# Antibody Fv variants against ribosomal protein S6 from Harpellales

Target, ribosomal protein S6 from Harpellales: MPLYEILSISKAGLHKIIMGDLLKQTATKVLDQGGAVRGFMRMSNDQPLPYKIRKDKIWQTNGMYWAFHFYSNPTVANNLLIEMRKDDRVLRANLVKVGDKLNDYIKLKDKTIMPSV

Starting Fv, with VH and VL each numbered sequentially: VH: QVQLVQSGAEVKKPGSSVKVSCKASGYTFDDYDIHWVRQAPGQGLEWMGIIFSEFDIAYYNQRFKGRVTITADESTSTAYMELSSLRSEDTAVYYCARSPLLDYYLDYWGQGTLVTVSS VL: DIVMTQTPLSLSVTPGQPASISCRSSQSLLLSEGYNSLHWYLQKPGQSPQLLIYKASNRFSGVPDRFSGSGSGTDFTLKISRVEAEDVGVYYCMQSLVLPRTFGQGTKLEIK

In silico complex, binder last:
């Protein structure tokens, strides 16, 4: 089964428990369909978005970035993406099939390897 | 320096619960995930679960589903593991350990907490 | 669940001699080129486990260079080039590719 990443932007200001419920729902969907979970990563705190995103007729100017890593067939992965994009807590979600990109991504998060700005 | 300091040993009766604490210091708590691992006397290591500290979400080994609760309190840099409905076979040393985000290898471990379940 | 199988389960070594421990997984642990989600730990008598090798071949900080890890996919090896008295304990491999994480049974290393 290939490894997938969903990179998601959630509404800013969500309580930790509400975010936890979202992540649990996401993981459960994969597991119920015969997939496997590798893990989650918070990529940012609440921060200004580079562009406003309209969700439910309201423009959002801030969001929180996070990643979900899981193994599934492509059908399960695409169905999960569709469901996440419909979720009221999620502003944006993109699906990527991970190969060498996860290796590069982990290196960027290692503070000895991360480029400084 | 990184340290994970666990609460002291406990003696419990069957059917009761235990809650073990794991206080982290020497690093930014939310930059790492916390795992719980146990070891029965004379036995190997058994992975119990992980809390993704950033999200207050836990994933449990199915062998413990319904009996294990793992939580974290960012404000005190402390993780907790609670095991309910204790049985004699739950007698073990319980360890917390941390992992970097995305890599999940256990780089630093707590000192362990002996939990003894006896009637 | 990924099953991790270690061999041998017990090993008795004369100080100064090499030692080799094998770990096999029921599924490939290769995530991407050069990334195997396989890690090695040592538990010395009366102590907590400590990380030796992460991602199959990387020595953790402070681990002597007599320890080395190799292998990819399903077959992994931990080697100690010259065993010292302080190396006694139980060695475990662990996979972190998927949840739940799983350990091998352990290999007890003793000094003759």
């Amino acid at each position: 089964m290939p490894l997938y990443e969903i990179l998601s932007i959630s509404k800013a200001g969500l309580h930790k428990i509400i975010m936890g419920d979202l992540l649990k729902q996401t993981a459960t969907k994969v597991l119920d369909q015969g997939g496997a979970v590798r893990g989650f990563m918070r990529m940012s705190n609440d921060q200004p978005l580079p562009y406003k995103i309209r969700k439910d007729k309201i423009w959002q100017t801030n969001g929180m970035y996070w990643a979900f890593h899981f193994y599934s067939n492509p059908t399960v992965a695409n169905n999960l993406l569709i469901e996440m994009r419909k979720d009221d807590r999620v502003l944006r979600a993109n699906l990527v099939k991970v190969g060498d990109k996860l290796n590069d991504y982990i290196k960027l998060k290692d503070k000895t390897i991360m480029p400084s700005v | 320096q990184v340290q994970l300091v666990q609460s002291g040993a406990e003696v419990k009766k069957p059917g009761s619960s235990v809650k073990v604490s794991c206080k982290a210091s020497g690093y930014t708590f939310d930059d790492y995930d916390i795992h719980w691992v146990r070891q029965a006397p004379g036995q190997g290591l058994e992975w119990m679960g992980i809390i993704f500290s950033e999200f207050d979400i836990a994933y449990y080994n199915q062998r413990f589903k319904g009996r294990v609760t793992i939580t974290a309190d960012e404000s005190t840099s402390t993780a907790y593991m609670e095991l309910s409905s204790l049985r004699s076979e739950d007698t073990a040393v319980y360890y917390c350990a941390r992992s970097p985000l995305l890599d999940y290898y256990l780089d630093y471990w707590g000192q362990g907490t002996l939990v003894t379940v006896s009637s | 669940d990924i099953v991790m199988t270690q061999t041998p389960l017990s090993l008795s070594v004369t100080p100064g001699q090499p030692a080799s421990i094998s770990c096999r997984s029921s599924q490939s642990l290769l995530l991407s080129e050069g990334y195997n989600s396989l890690h090695w730990y040592l538990q010395k008598p009366g102590q907590s486990p400590q990380l030796l090798i992460y991602k199959a071949s990387n020595r953790f900080s402070g681990v002597p260079d007599r320890f080395s890890g190799s292998g990819s996919g399903t077959d992994f090896t931990l080697k100690i080039s010259r065993v010292e008295a302080e190396d006694v304990g139980v060695y475990y491999c662990m996979q972190s590719l998927v949840l739940p994480r799983t350990f091998g049974q352990g290999t007890k290393l003793e000094i003759k």

All structures and effects were computed rather than measured, with each outcome drawn from a comparison of predicted interfaces.

## The CDR-H3 and CDR-H2 loops

The first trial changed VH leucine 101 to phenylalanine in CDR-H3, where the leucine rested against target Met41. Predicted binding was weaker, and the starting design remained the parent, the best design so far. The variant could not be placed on the target with confidence, so the idea that a rigid ring fitted less easily than leucine remained an inference.

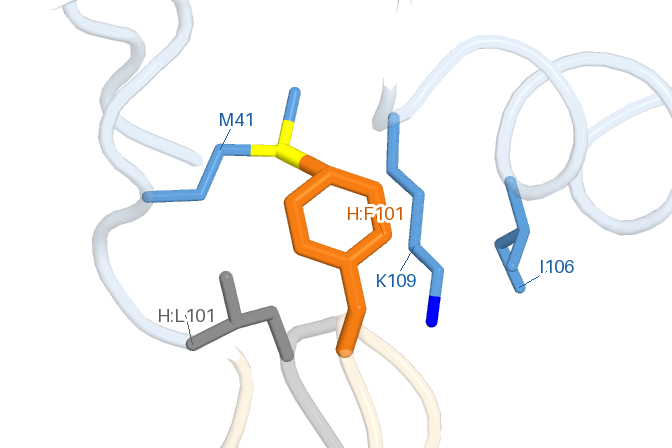
VH leucine 101 to phenylalanine, with the old side chain in gray, the new one in orange, and target Met41, Ile106 and Lys109 in blue. Each close-up shows one of several predicted models, with close polar atoms joined by dashes; only those that persist from model to model count as bonds in the text.

Trial 2 changed VH aspartate 56 to glutamate in CDR-H2. The aspartate lay against Lys16, in a target helix. Predicted binding was essentially unchanged, and the parent was kept. Glu56 only grazed that lysine, while VH Phe55 gained a contact with target Met64. With the negative charge preserved, the extra methylene appeared to offer little.

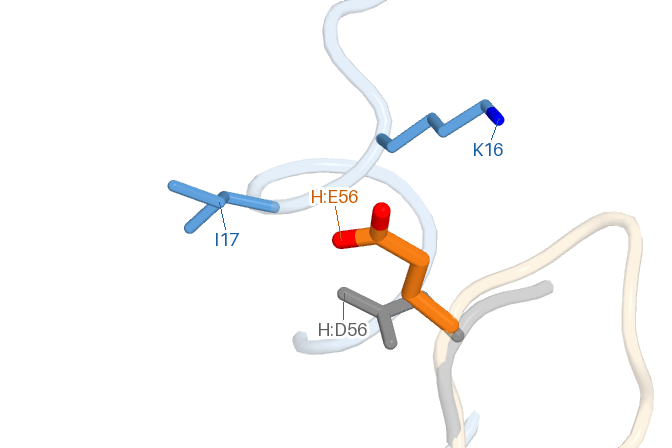
VH aspartate 56 to glutamate, beside target Lys16 and Ile17.

In trial 3, the change was VH tyrosine 104 to phenylalanine, at a CDR-H3 position that leaned on target Arg38. The result was a predicted loss, so tyrosine stayed. No reliable model of the complex emerged. Because the side chains differ only by a hydroxyl, that group probably mattered, although the parent showed no hydrogen bond from it to the target.

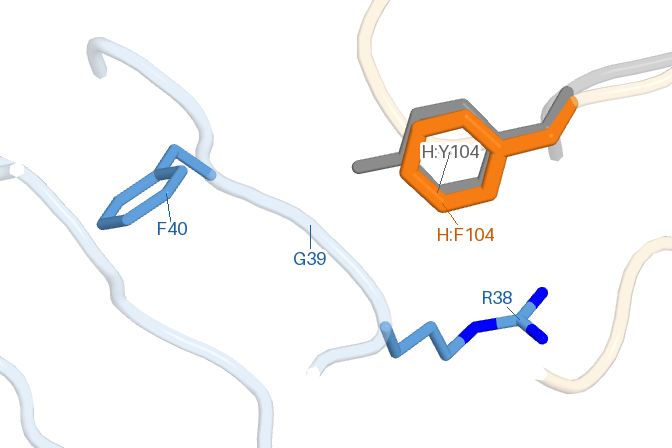
VH tyrosine 104 to phenylalanine, overlaid on the parent's pose with target Arg38, Gly39 and Phe40.

Trial 4 changed VH leucine 102 to tyrosine. This CDR-H3 leucine touched target Met41, Tyr105 and Ile106, and its backbone formed a hydrogen bond to target Arg38. The modelled interaction got stronger, and the variant became the parent. Tyr102 kept the backbone bond and the contacts with Met41 and Ile106, but reached target Lys109 in place of Tyr105.

Elsewhere, VH Ile57 met target Gly20, and VL Ser32 and Glu33 engaged target Asp100. VH Leu101 left target Met41, and VL Leu31 left target Leu3 and Tyr71. The gain may have reflected this wider resettling of the loops more than any need for a ring at VH position 102.

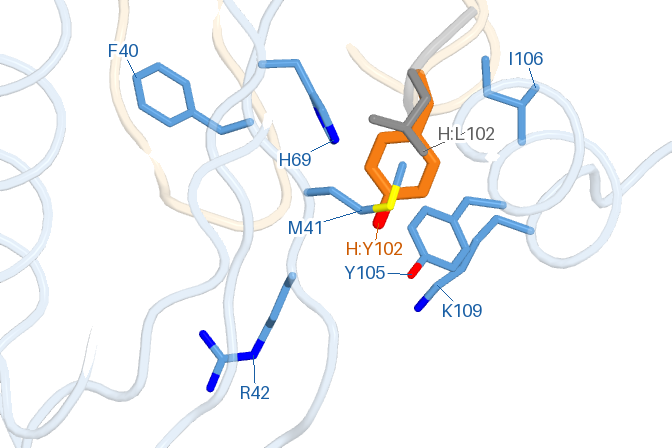
VH leucine 102 to tyrosine, among target residues including Met41, Tyr105, Ile106 and Lys109.

## CDR-L1 and CDR-H3 on the target's strands

Trial 5 changed VL leucine 31 to phenylalanine in CDR-L1. In the parent, the leucine contacted target Arg38 and Leu102. Predicted binding was improved, and the change was carried forward. Phe31 lay against Leu3, Arg38 and His69, all in target strands, where a broad, flat ring plausibly covered the surface better than a branched side chain. VH also shifted: its Asp30 formed a salt bridge with target Lys16, its Glu54 lost a hydrogen bond to the backbone of target Arg42, and its Phe55 exchanged target Met41 and Trp66 for Met19.

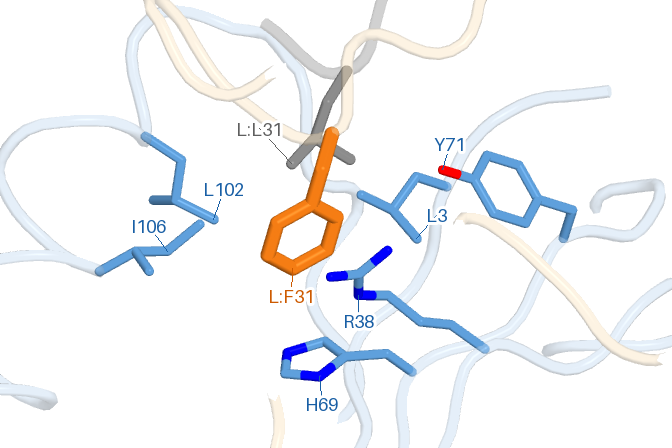
VL leucine 31 to phenylalanine, with target residues including Leu3, Arg38, His69 and Leu102.

Trial 6 changed VH tyrosine 102 to glycine. By this point the tyrosine sat against target Phe40 and Met41 and formed a hydrogen bond to the backbone of target Arg42. The variant was expected to be a stronger binder and replaced the parent. Gly102 made only glancing contact with target Arg38 and Met41. However, target Arg42 gained a salt bridge with VH Asp31 and a backbone hydrogen bond from VH Asp30, and VH Phe52 met target Gly39. VH Tyr59 lost its contacts with target Lys24, Ala27 and Leu31.

Since tyrosine had outperformed leucine and glycine then outperformed tyrosine, size alone did not explain this position. Glycine may have given the loop room or flexibility that let other residues settle more favorably.

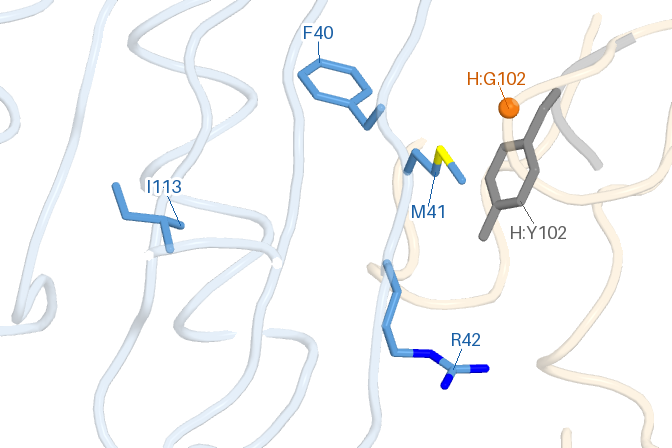
VH tyrosine 102 to glycine, near target Phe40, Met41, Arg42 and Ile113.

## CDR-H2 and the VL loops

Trial 7 combined two changes, VH glutamate 54 to phenylalanine in CDR-H2 and VL valine 98 to isoleucine in CDR-L3. The glutamate touched target Arg42, and the valine touched target Ala36, Val37 and Tyr71. Together they gave a predicted gain, and both entered the parent. VH Phe54 kept the Arg42 contact and extended to target Met64, while VL Ile98 had the same partners as valine. Among other shifts, VH Tyr59 regained target Ala27 and VH Glu74 lost a salt bridge to target Lys16. Additional nonpolar contact was a plausible cause, but neither change was tested alone, so neither could be given the credit.

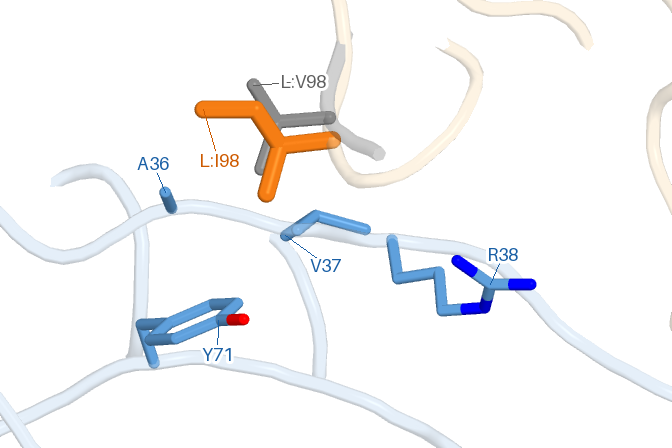
VL valine 98 to isoleucine, with target Ala36, Val37, Arg38 and Tyr71.

Trial 8 changed VL serine 96 to alanine, at a CDR-L3 position whose backbone formed a hydrogen bond to target Arg38. The modelled interaction stayed about as strong, and serine was retained. Alanine made the same bond, which suggested that the main chain did the work here and that the hydroxyl was dispensable.

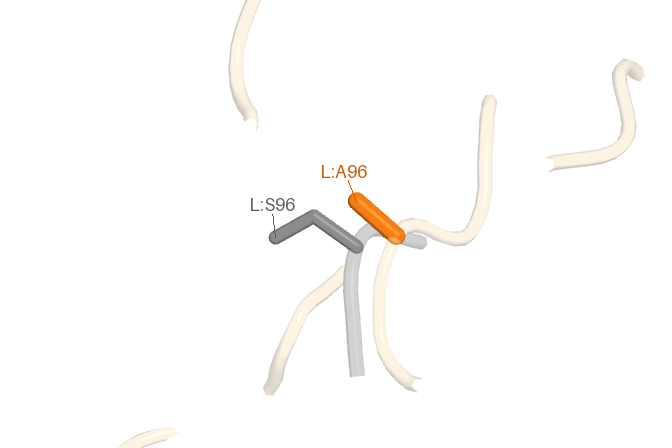
VL serine 96 to alanine, with no target residue near enough to be drawn.

In trial 9, the change was VH phenylalanine 55 to asparagine. The ring sat between target helix residues Met19 and Leu23 and target strand residues Phe40, Arg42, Met64 and Trp66. Predicted binding was much weaker, and the change was dropped. Asn55 touched target Lys16 and Met19 and formed a hydrogen bond to the Lys16 backbone. Neighboring VH Phe54 took up contacts with Met19, Leu23 and Trp66, while VH Asp30 lost its salt bridge and VH Tyr104 lost a hydrogen bond to the target Phe40 backbone. Apparently, neither the new polar bond nor the substitute ring made up for removing phenylalanine from this largely hydrophobic patch.

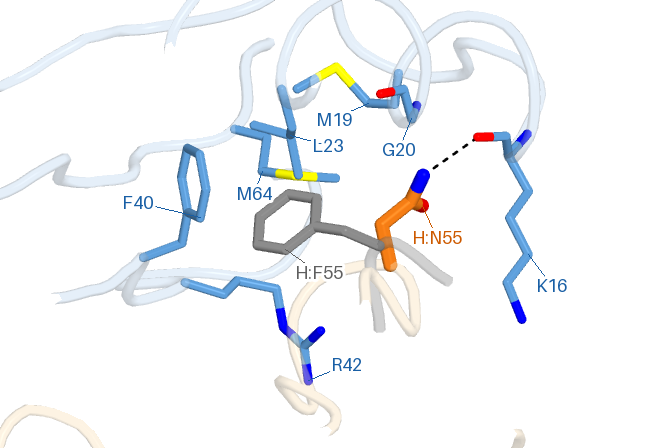
VH phenylalanine 55 to asparagine, among target residues including Lys16, Met19, Leu23, Phe40 and Met64.

Trial 10 changed VL phenylalanine 31 to histidine, where the parent's ring covered target Leu3, Arg38 and His69. A large predicted loss followed, and phenylalanine stayed. His31 still reached Leu3 and Arg38 but no longer touched His69. VH Ile57 moved from target Phe40 to Lys24, and VL Ser32 gained a hydrogen bond to the backbone of target Val98. The smaller, more polar ring probably matched this surface less well, suggesting that aromatic character alone was insufficient.

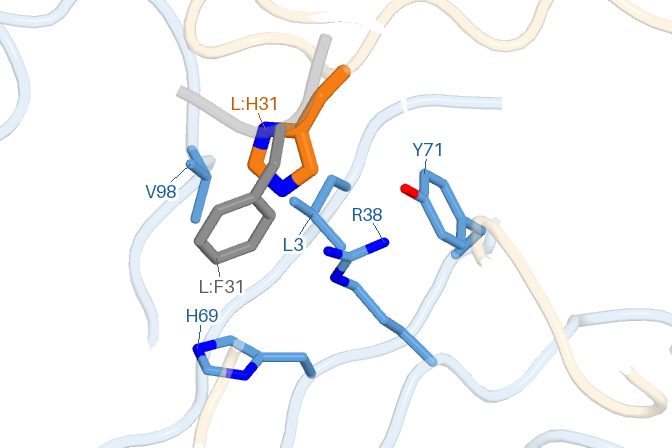
VL phenylalanine 31 to histidine, with target Leu3, Arg38, His69, Tyr71 and Val98.

## The VH loops around target Phe40

Trial 11 changed VH isoleucine 57 to valine. The isoleucine contacted target Gly20, Leu23 and Phe40. Predicted binding was about the same, and the parent stood. Val57 kept Gly20 and Leu23 and traded Phe40 for target Lys24, so a shorter branched side chain seemed adequate against this helix.

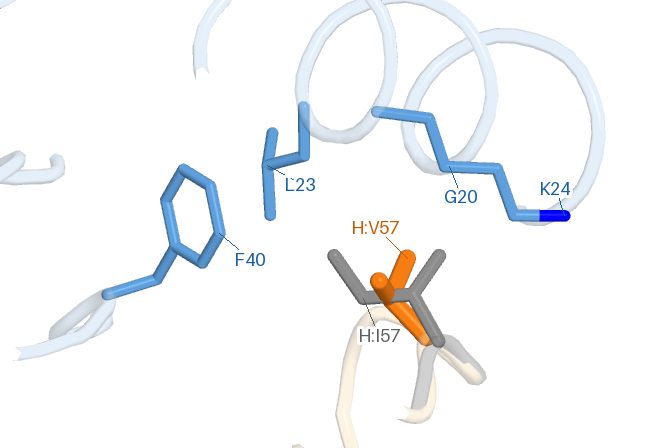
VH isoleucine 57 to valine, beside target Gly20, Leu23, Lys24 and Phe40.

Trial 12 paired VH phenylalanine 54 to leucine with VH tyrosine 104 to arginine. Phe54 touched target Arg42 and Met64, while Tyr104 lay along target Arg38 and formed a hydrogen bond to the target Phe40 backbone. This variant was expected to be a far weaker binder and was set aside. Its placement on the target was too uncertain for contacts to be read. Repulsion between the new arginine and target Arg38 was one possible cause, and reduced contact at VH position 54 was another. The trial could not separate them.

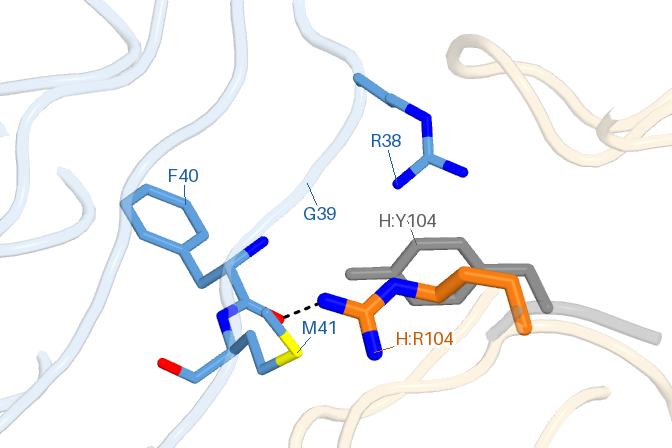
VH tyrosine 104 to arginine, overlaid on the parent's pose with target Arg38, Gly39, Phe40 and Met41.

Trial 13 changed VH phenylalanine 52 to glutamate. This CDR-H2 ring lay over target Gly39 and Phe40. Predicted binding was sharply reduced, and the parent was kept. Glu52 still touched Phe40 but not Gly39, and VH Phe55 and Ile57 both lost contact with Phe40. Glycine leaves a strand's backbone open to a flat ring, and a charged carboxylate probably could neither cover that surface nor support the neighboring nonpolar residues.

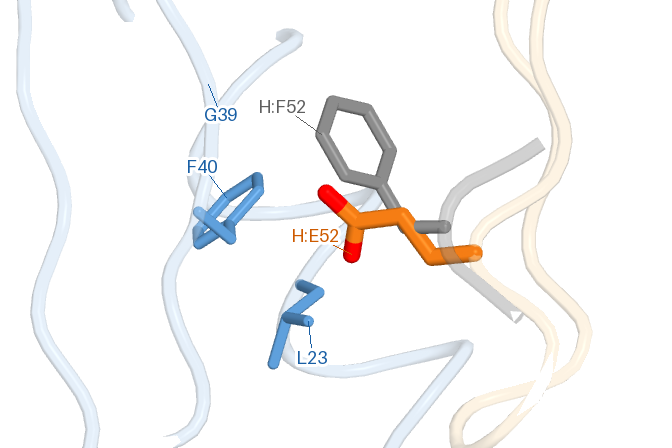
VH phenylalanine 52 to glutamate, with target Leu23, Gly39 and Phe40.

## The CDR-L1 loop

In trial 14, the change was VL serine 32 to histidine, at a position touching target Tyr105. There was no clear predicted gain or loss, so serine remained. His32 contacted target Val98 instead, and the exchange of partners appeared to be roughly even.

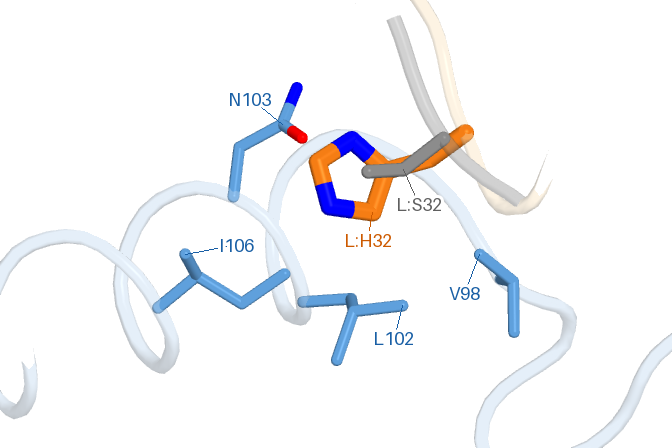
VL serine 32 to histidine, with the parent overlaid on the variant's pose near target Val98, Leu102, Asn103 and Ile106.

Trial 15 changed VL phenylalanine 31 to lysine, replacing the ring that rested on target Leu3, Arg38 and His69. The modelled interaction got much weaker, and the change was not kept. No dependable bound arrangement was obtained. A flexible, positively charged side chain would probably sit poorly beside Arg38, consistent with the preference for a broad nonpolar ring suggested by the leucine and histidine comparisons.

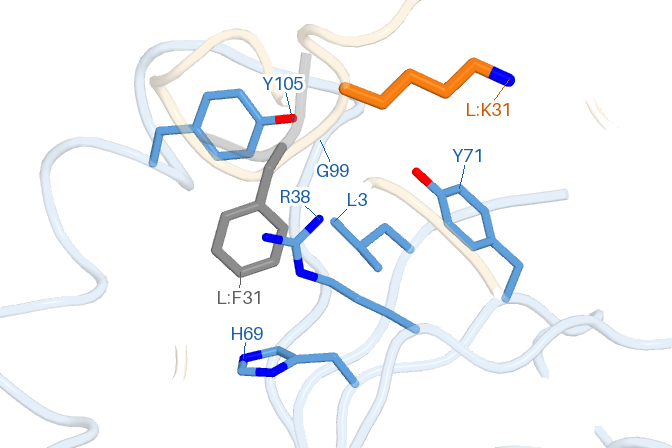
VL phenylalanine 31 to lysine, overlaid on the parent's pose with target residues including Leu3, Arg38, His69 and Tyr71.

## The interface as a whole

The best design overall was the variant from trial 7: VH: QVQLVQSGAEVKKPGSSVKVSCKASGYTFDDYDIHWVRQAPGQGLEWMGIIFSFFDIAYYNQRFKGRVTITADESTSTAYMELSSLRSEDTAVYYCARSPLGDYYLDYWGQGTLVTVSS VL: DIVMTQTPLSLSVTPGQPASISCRSSQSLLFSEGYNSLHWYLQKPGQSPQLLIYKASNRFSGVPDRFSGSGSGTDFTLKISRVEAEDVGVYYCMQSLILPRTFGQGTKLEIK

It differed from the start by VH glutamate 54 to phenylalanine, VH leucine 102 to glycine, VL leucine 31 to phenylalanine and VL valine 98 to isoleucine. Its predicted binding was far stronger than that of the starting Fv, and its interface was modelled with confidence.

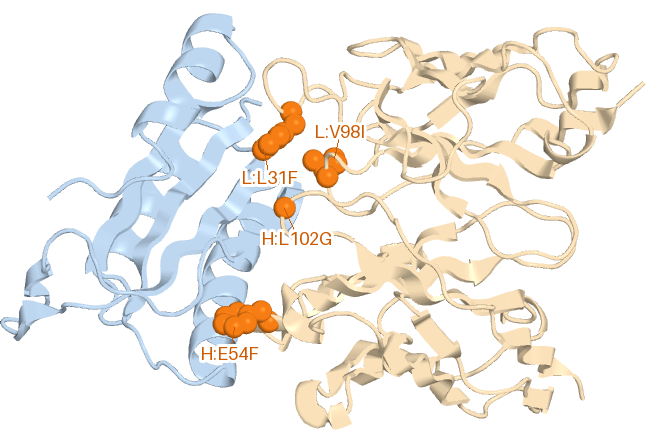
The whole final complex, with the target in pale blue, the Fv in pale orange and the side chains that differ from the start as orange spheres.

The predictions favored nonpolar rings on the target's strands and the adjoining helix: VH Phe52 over target Gly39 and Phe40, VH Phe55 among target Met19, Leu23, Met64 and Trp66, and VL Phe31 against target Leu3, Arg38 and His69. Target Arg38 was the polar center of the modelled site, with hydrogen bonds from VL Tyr35, Ser37, Ser96 and Arg101. Beside it, VH position 104 favored tyrosine over phenylalanine. VH Asp30 and Asp31 supplied negative charges for target Lys16 and Arg42, although neither was varied.

The predictions also favored glycine at VH 102, leucine over phenylalanine at VH 101, and VH Phe54 with VL Ile98 as a pair. VH positions 56 and 57 and VL positions 32 and 96 tolerated the substitutions tried without benefit. What the predictions most clearly disfavored was a polar or charged residue in place of the ring at VH 52, VH 55 or VL 31, even when the replacement brought a new hydrogen bond.